On one face of this target, a phenylalanine sits out on a loop, its ring open to whatever comes near. Around it lie a proline, several aliphatic side chains and a scattering of acids and lysines, so a binder here has to satisfy both greasy and charged neighbors. The target is adenylate cyclase, possibly one domain of it, and the binder is a 63-residue miniprotein. Everything below, the structures as well as the verdicts, comes from computation, and none of it has been measured.

Target sequence: MSKMLEIEYKSMLTEKEYDQWIQHYQLEPKDFTVQTNIYFDTPDFQLAKKNCGLRIRLLDTYAEYTLKTPEVAGRLETTDTLTMEKVDSYLNQHVLPTSGAVFQKLSELNIDPKLLIETGKLTTKRAEFKVAEGLLAIDQSFGENLHDFELELEVADATVGKIAFEQFLEAHFLPYRPAKNKIQRMIESKD
Starting binder sequence: VFDRFFSPRAKFDYFMRFLKIARRRGNIDPAVIRRVKSIARRDFPDLSDADRERLEREIDALQ

The exposed ring is the target's Phe45. In the starting design, the binder's Phe2 and Phe6, both on its opening loop, packed against it, as did Tyr14 on helix 1. Tyr14 also hydrogen-bonded to the backbone of target residues Asp41 and Thr42. Further along helix 1, Phe18 lay on Pro43, Leu115 and Ile117, and Arg25 hydrogen-bonded to the backbone of His94, Lys114 and Leu116. On helix 2, Arg35 and Arg42 formed salt bridges with Asp44.

Each step below applied a few mutations to the template, the best design so far. A step became the new template only if it was computed to be favorable against the old one.

The first step combined alanine 10 to valine, phenylalanine 15 to glutamate and arginine 35 to leucine. Together they were computed to be strongly unfavorable, and the template stayed. In the template, Ala10 only grazed the target, Phe15 packed on Pro43, and Arg35 paired with Asp44 while resting on Leu115. The model settled on no reliable pose for the variant, so its new contacts can't be read. One likely problem is that glutamate 15 put a negative charge where an aromatic ring had met a proline.

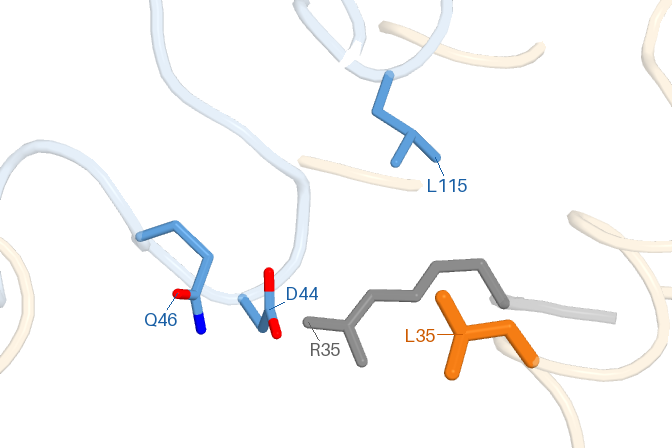
Arginine 35 to leucine near the target's Asp44, Gln46 and Leu115, laid onto the earlier pose, with the old side chain gray, the new one orange and target residues blue. Dashes in these pictures mark polar contacts in a single prediction; some don't hold up in repeat predictions, and the text doesn't count them.

Next came arginine 25 to leucine, isoleucine 39 to methionine and arginine 42 to threonine. This set was computed to be strongly unfavorable, again without a trustworthy pose. Arg25 had held three backbone positions on the target, Ile39 had packed on Asp44, and Arg42 had paired with that same aspartate. Leucine can't hydrogen-bond through its side chain and threonine carries no charge, which probably cost the binder some of its polar grip.

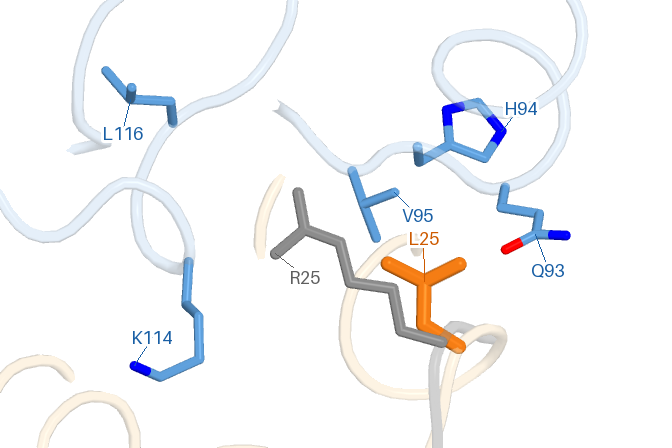
Arginine 25 to leucine beside the target's Gln93, His94, Val95, Lys114 and Leu116, laid onto the earlier pose.

The following step paired phenylalanine 6 to tyrosine with tyrosine 14 to serine, and it too was computed to be strongly unfavorable. Tyr6 lost the packing on Phe45, Gln184 and Ile187, and only brushed Gln184 and Glu188. Ser14 kept Phe45 but gave up Thr42, Pro43, Ile117, Thr119 and both backbone hydrogen bonds. Serine is small and has no ring, so it probably couldn't cover that surface. Lys11 picked up a contact with Phe45, while Val32 dropped Leu115.

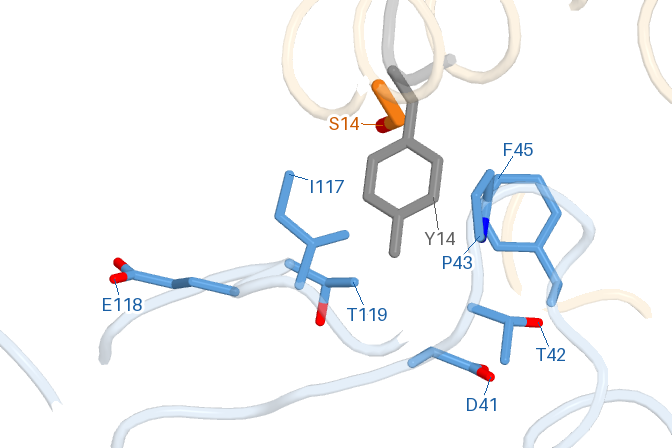
Tyrosine 14 to serine among the target's Asp41, Thr42, Pro43, Phe45, Ile117, Glu118 and Thr119.

Then phenylalanine 5 to arginine, isoleucine 21 to tyrosine and valine 32 to arginine were tried together. The combination was computed to be strongly unfavorable. Position 5 grazed Gln184 and Glu188 before and after. Tyr21 stayed on Ile117 but left His94. Arg32 gained a salt bridge with Asp112, yet it also sat close to Lys114, and that like-charge repulsion may have hurt. The binder's Asp29 lost its own salt bridge with Lys114, and Arg25 lost one of its backbone bonds.

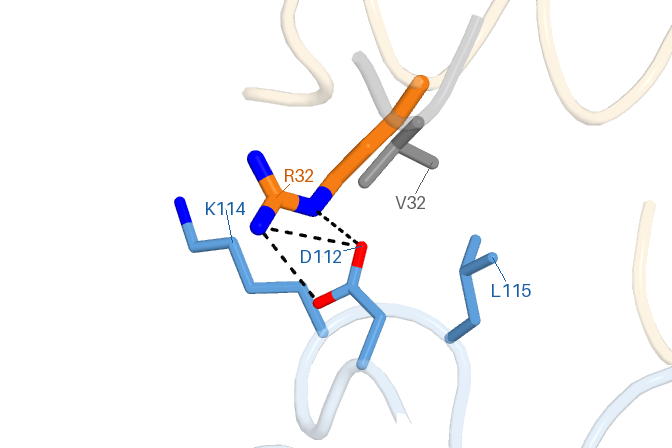
Valine 32 to arginine near the target's Asp112, Lys114 and Leu115.

Valine 1 to tyrosine, arginine 25 to serine and isoleucine 39 to histidine made up the next step, computed to be strongly unfavorable. Val1 had no steady contact to lose, but Arg25 had its three backbone partners and Ile39 its packing on Asp44. The variant's pose couldn't be trusted. Serine is polar but far shorter than arginine, so it probably couldn't span the same distance.

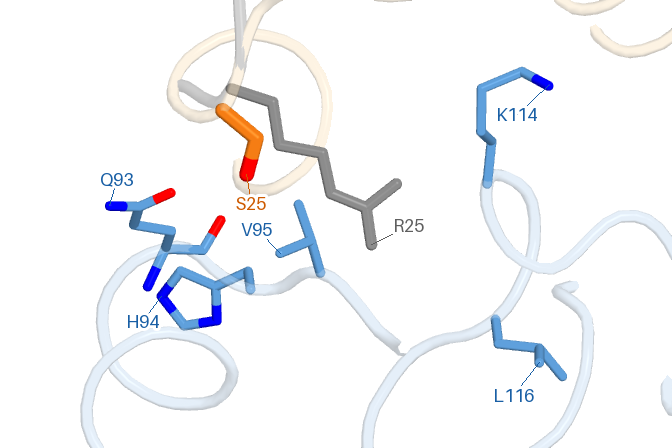
Arginine 25 to serine beside the target's Gln93, His94, Val95, Lys114 and Leu116, laid onto the earlier pose.

Two helix 1 positions changed next: tyrosine 14 to glutamate and arginine 25 to leucine. The pair was computed to be strongly unfavorable, with no dependable pose. Glutamate 14 replaced a ring that had packed on Pro43, Phe45 and Ile117 with a negative charge, likely a poor match for such nonpolar neighbors. Which of the two mutations did more harm can't be told.

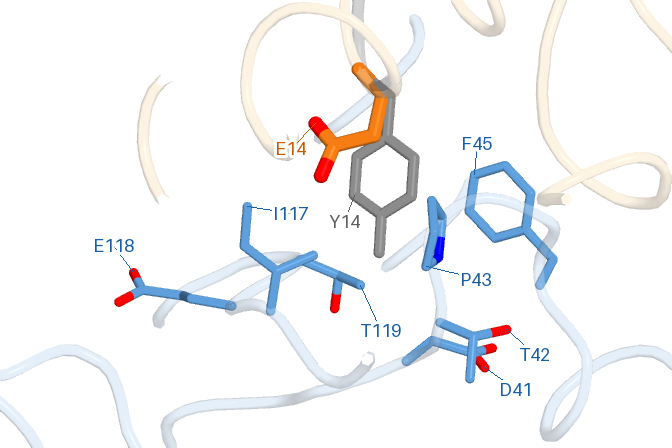
Tyrosine 14 to glutamate among the target's Asp41, Thr42, Pro43, Phe45, Ile117, Glu118 and Thr119, laid onto the earlier pose.

Phenylalanine 6 to leucine, tyrosine 14 to histidine and aspartate 43 to asparagine followed. This step was computed to be neutral, neither favorable nor unfavorable, so the template was kept. Leu6 held all of Phe6's contacts and added Glu188. His14 stayed on Pro43, Phe45 and Ile117 and kept the hydrogen bond to Thr42's backbone, though not the one to Asp41's. Histidine is aromatic and can hydrogen-bond, which may be why it kept part of tyrosine's role. Asn43 only skimmed Asp44 and Lys49. Elsewhere, Arg35 lost its salt bridge with Asp44.

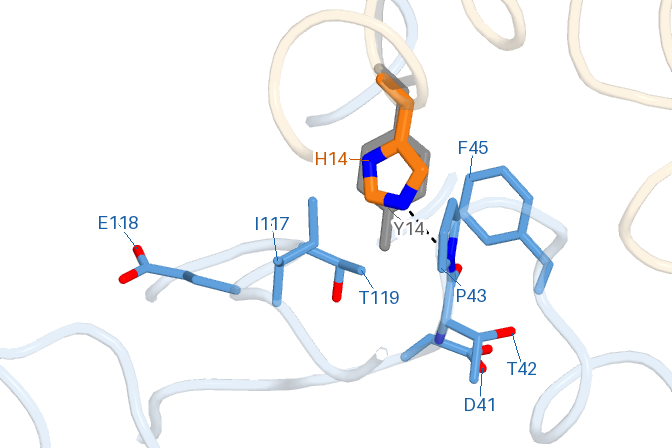
Tyrosine 14 to histidine among the target's Asp41, Thr42, Pro43, Phe45, Ile117, Glu118 and Thr119.

Phenylalanine 6 to threonine came with tyrosine 14 to isoleucine, and the two were computed to be unfavorable, though less so than most earlier sets. Thr6 kept only Ile187, and Ile14 only Phe45. Isoleucine's side chain can't hydrogen-bond, so the links to Asp41 and Thr42 were gone. Some contacts appeared in exchange: Phe2 reached Ile187, Ser7 hydrogen-bonded to Asp191, and Lys11 met Phe45. Arg25, however, lost two of its three backbone bonds.

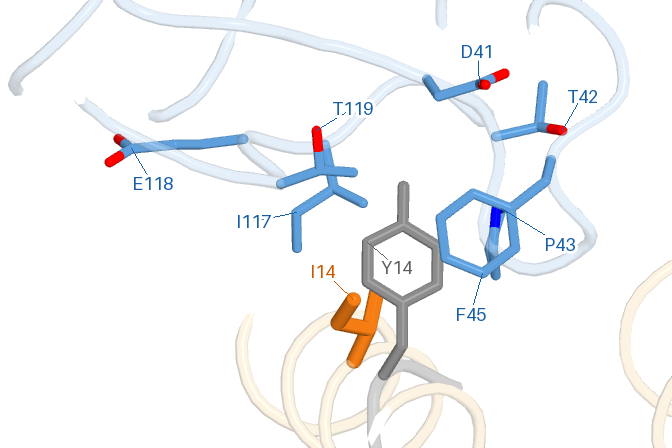
Tyrosine 14 to isoleucine among the target's Asp41, Thr42, Pro43, Phe45, Ile117, Glu118 and Thr119.

Phenylalanine 2 to methionine and phenylalanine 18 to threonine were computed to be strongly unfavorable. Met2 had no steady contact, where Phe2 had covered Phe45 and Ala48. Thr18 touched only Thr119, leaving Pro43, Leu115 and Ile117. Threonine is smaller and more polar than phenylalanine, probably a weak fit for that greasy patch. The whole binder also shifted on the target, so other contact changes may simply reflect the move.

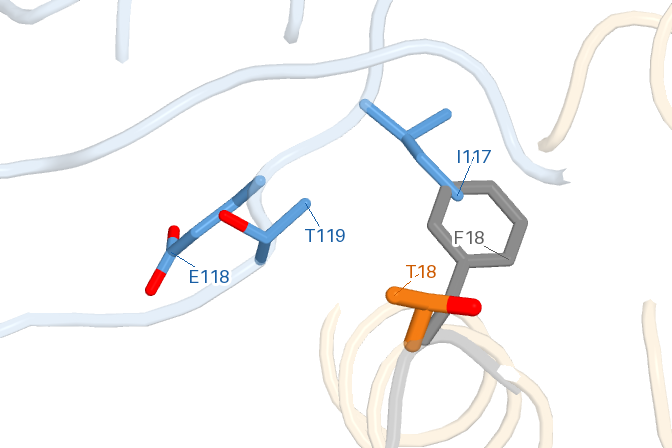
Phenylalanine 18 to threonine near the target's Ile117, Glu118 and Thr119, with the old binder laid onto the new pose.

The next step put a nonpolar side chain at two arginine positions: arginine 25 to leucine and arginine 35 to isoleucine. It was computed to be unfavorable. Leu25 still packed on His94 but made none of the three backbone hydrogen bonds, since its side chain has no polar group to offer. Ile35 stayed on Leu115 and lost the salt bridge with Asp44. Nearby, Ile21 let go of Ile117.

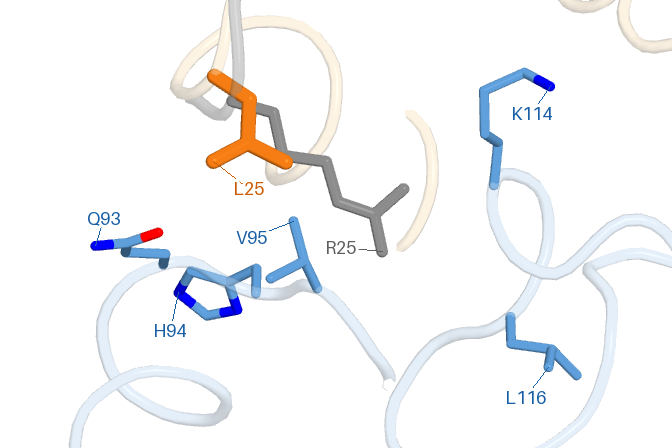
Arginine 25 to leucine beside the target's Gln93, His94, Val95, Lys114 and Leu116.

Alanine 10 to tyrosine, phenylalanine 18 to methionine and arginine 42 to alanine were then combined, and were computed to be strongly unfavorable. Tyr10 gained packing on Gln184 and Ile187, and Met18 touched Thr42, Pro43, Ile117 and Thr119 but not Leu115. Ala42 had no steady contact, and without a charge it couldn't pair with Asp44. The binder shifted again, and Phe6 came away from Phe45 and Ile187.

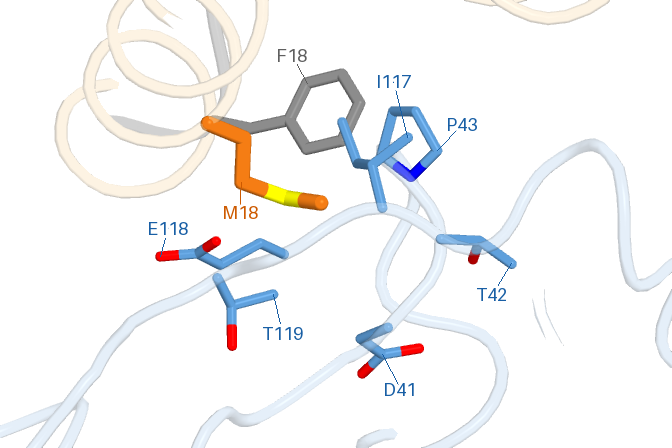
Phenylalanine 18 to methionine near the target's Asp41, Thr42, Pro43, Ile117, Glu118 and Thr119, with the old binder laid onto the new pose.

Phenylalanine 6 to leucine returned, this time with arginine 35 to alanine. The pair was computed to be favorable and became the new template. Leu6 packed on Phe45, Gln184, Ile187 and Glu188, and its nonpolar side chain plausibly suits the first and third of these. Ala35 kept Leu115 but lost the salt bridge with Asp44, and the contacts don't explain why that loss was tolerated. Phe2 now reached Ile183, and Asp3 reached Phe45.

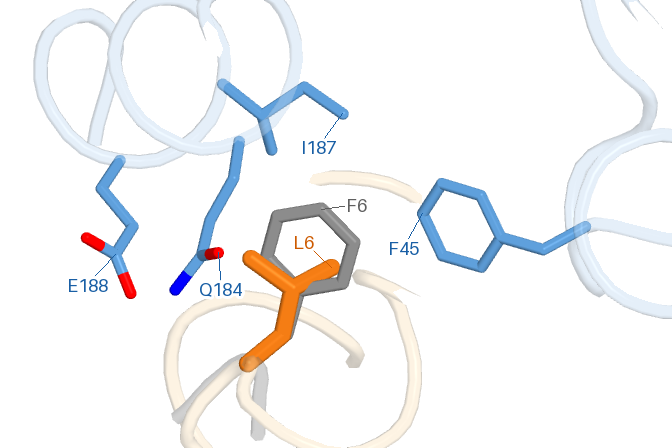
Phenylalanine 6 to leucine near the target's Phe45, Gln184, Ile187 and Glu188.

On this template, phenylalanine 2 to leucine, isoleucine 21 to arginine and arginine 42 to histidine were computed to be strongly unfavorable. Leu2 kept Phe45, Ala48, Ile183 and Gln184 but lost Asn181 and Ile187. Neither Arg21 nor His42 found a steady partner. A charged arginine was probably a poor stand-in for isoleucine, which had packed on His94 and Ile117.

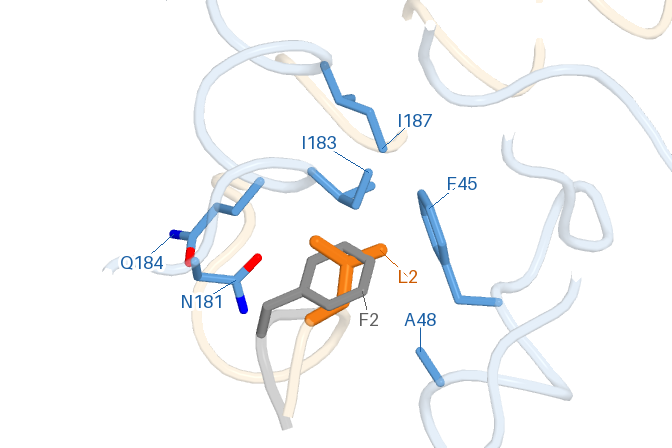
Phenylalanine 2 to leucine near the target's Phe45, Ala48, Asn181, Ile183, Gln184 and Ile187.

Leucine 6 to methionine and arginine 25 to methionine were computed to be unfavorable. Met6 held Phe45 and Ile187 but dropped Gln184 and Glu188. Met25 kept His94 without the backbone hydrogen bonds, which its nonpolar side chain was unlikely to replace. Phe2 and Asp3 also lost the contacts they had gained with the previous change of template.

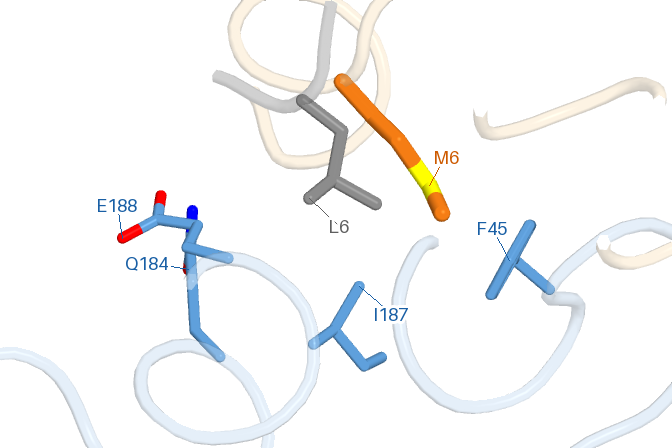
Leucine 6 to methionine near the target's Phe45, Gln184, Ile187 and Glu188.

Phenylalanine 2 to tyrosine, isoleucine 21 to valine and alanine 22 to glutamine were computed to be favorable, and the template changed again. Tyr2 kept every contact of Phe2 and added a hydrogen bond to Asp41, which its hydroxyl makes possible. Val21 still packed on His94 and Ile117, and Gln22 just touched Lys114. Val1, Asp3 and Lys11 gained contacts with Asn51, Ala48 and Phe45 respectively. The gain belongs to the set, not to any one mutation.

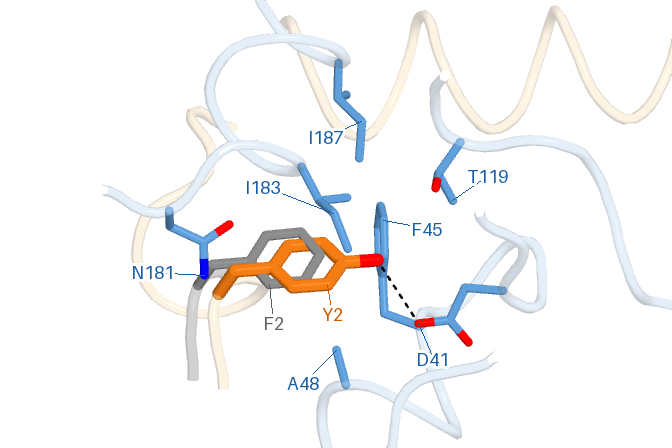
Phenylalanine 2 to tyrosine near the target's Asp41, Phe45, Ala48, Thr119, Asn181, Ile183 and Ile187.

Phenylalanine 18 to aspartate and arginine 25 to histidine were computed to be strongly unfavorable, with no reliable pose. Phe18 had packed on Pro43, Leu115 and Ile117, while Arg25, in this template, packed only on His94. A negative charge at position 18 probably sat badly against those nonpolar residues.

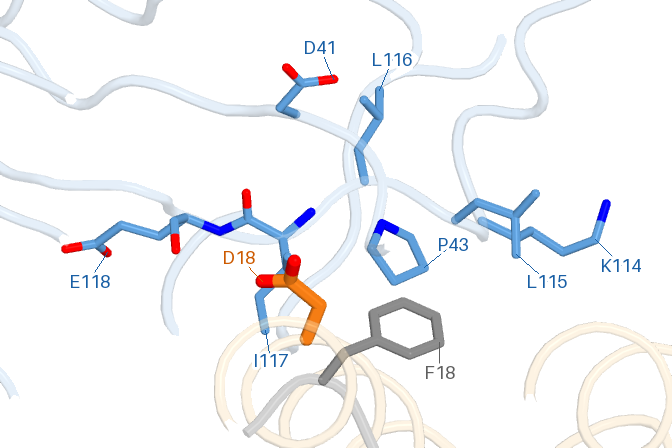
Phenylalanine 18 to aspartate near the target's Asp41, Pro43, Lys114, Leu115, Leu116, Ile117 and Glu118, laid onto the earlier pose.

That left the design with Tyr2, Leu6, Val21, Gln22 and Ala35 as the overall best, computed to be strongly favorable against the starting design and modeled with a confident interface.

Best design sequence: VYDRFLSPRAKFDYFMRFLKVQRRRGNIDPAVIRAVKSIARRDFPDLSDADRERLEREIDALQ

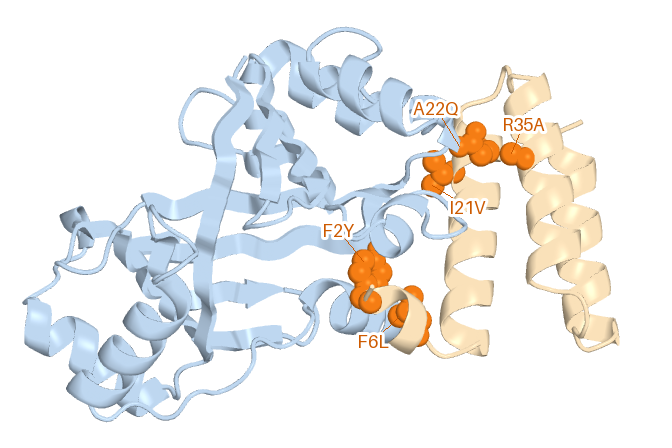
The whole complex, with the target pale blue, the binder pale orange and the side chains that differ from the start shown as orange spheres.

For this target, the predictions favor an aromatic side chain at binder position 2, ideally tyrosine, which covers Phe45 and its neighbors and can also reach Asp41. They favor leucine at position 6; tyrosine, threonine and methionine there all appeared in unfavorable sets. Position 14 seems to want an aromatic ring that can hydrogen-bond: tyrosine was kept throughout, histidine came in a neutral set, and serine, glutamate and isoleucine came in unfavorable ones. Phenylalanine is favored at 18, against Pro43, Leu115 and Ile117, and a small aliphatic residue at 21.

Arginine is favored at 25 and at 42, where it can pair with Asp44, since every set that replaced either was unfavorable. At 35, alanine was part of a favorable set, while leucine and isoleucine were not. The predictions advise against acidic side chains facing the nonpolar patch and against extra positive charge beside Lys114. Because mutations were always tested in groups, each of these preferences remains tentative.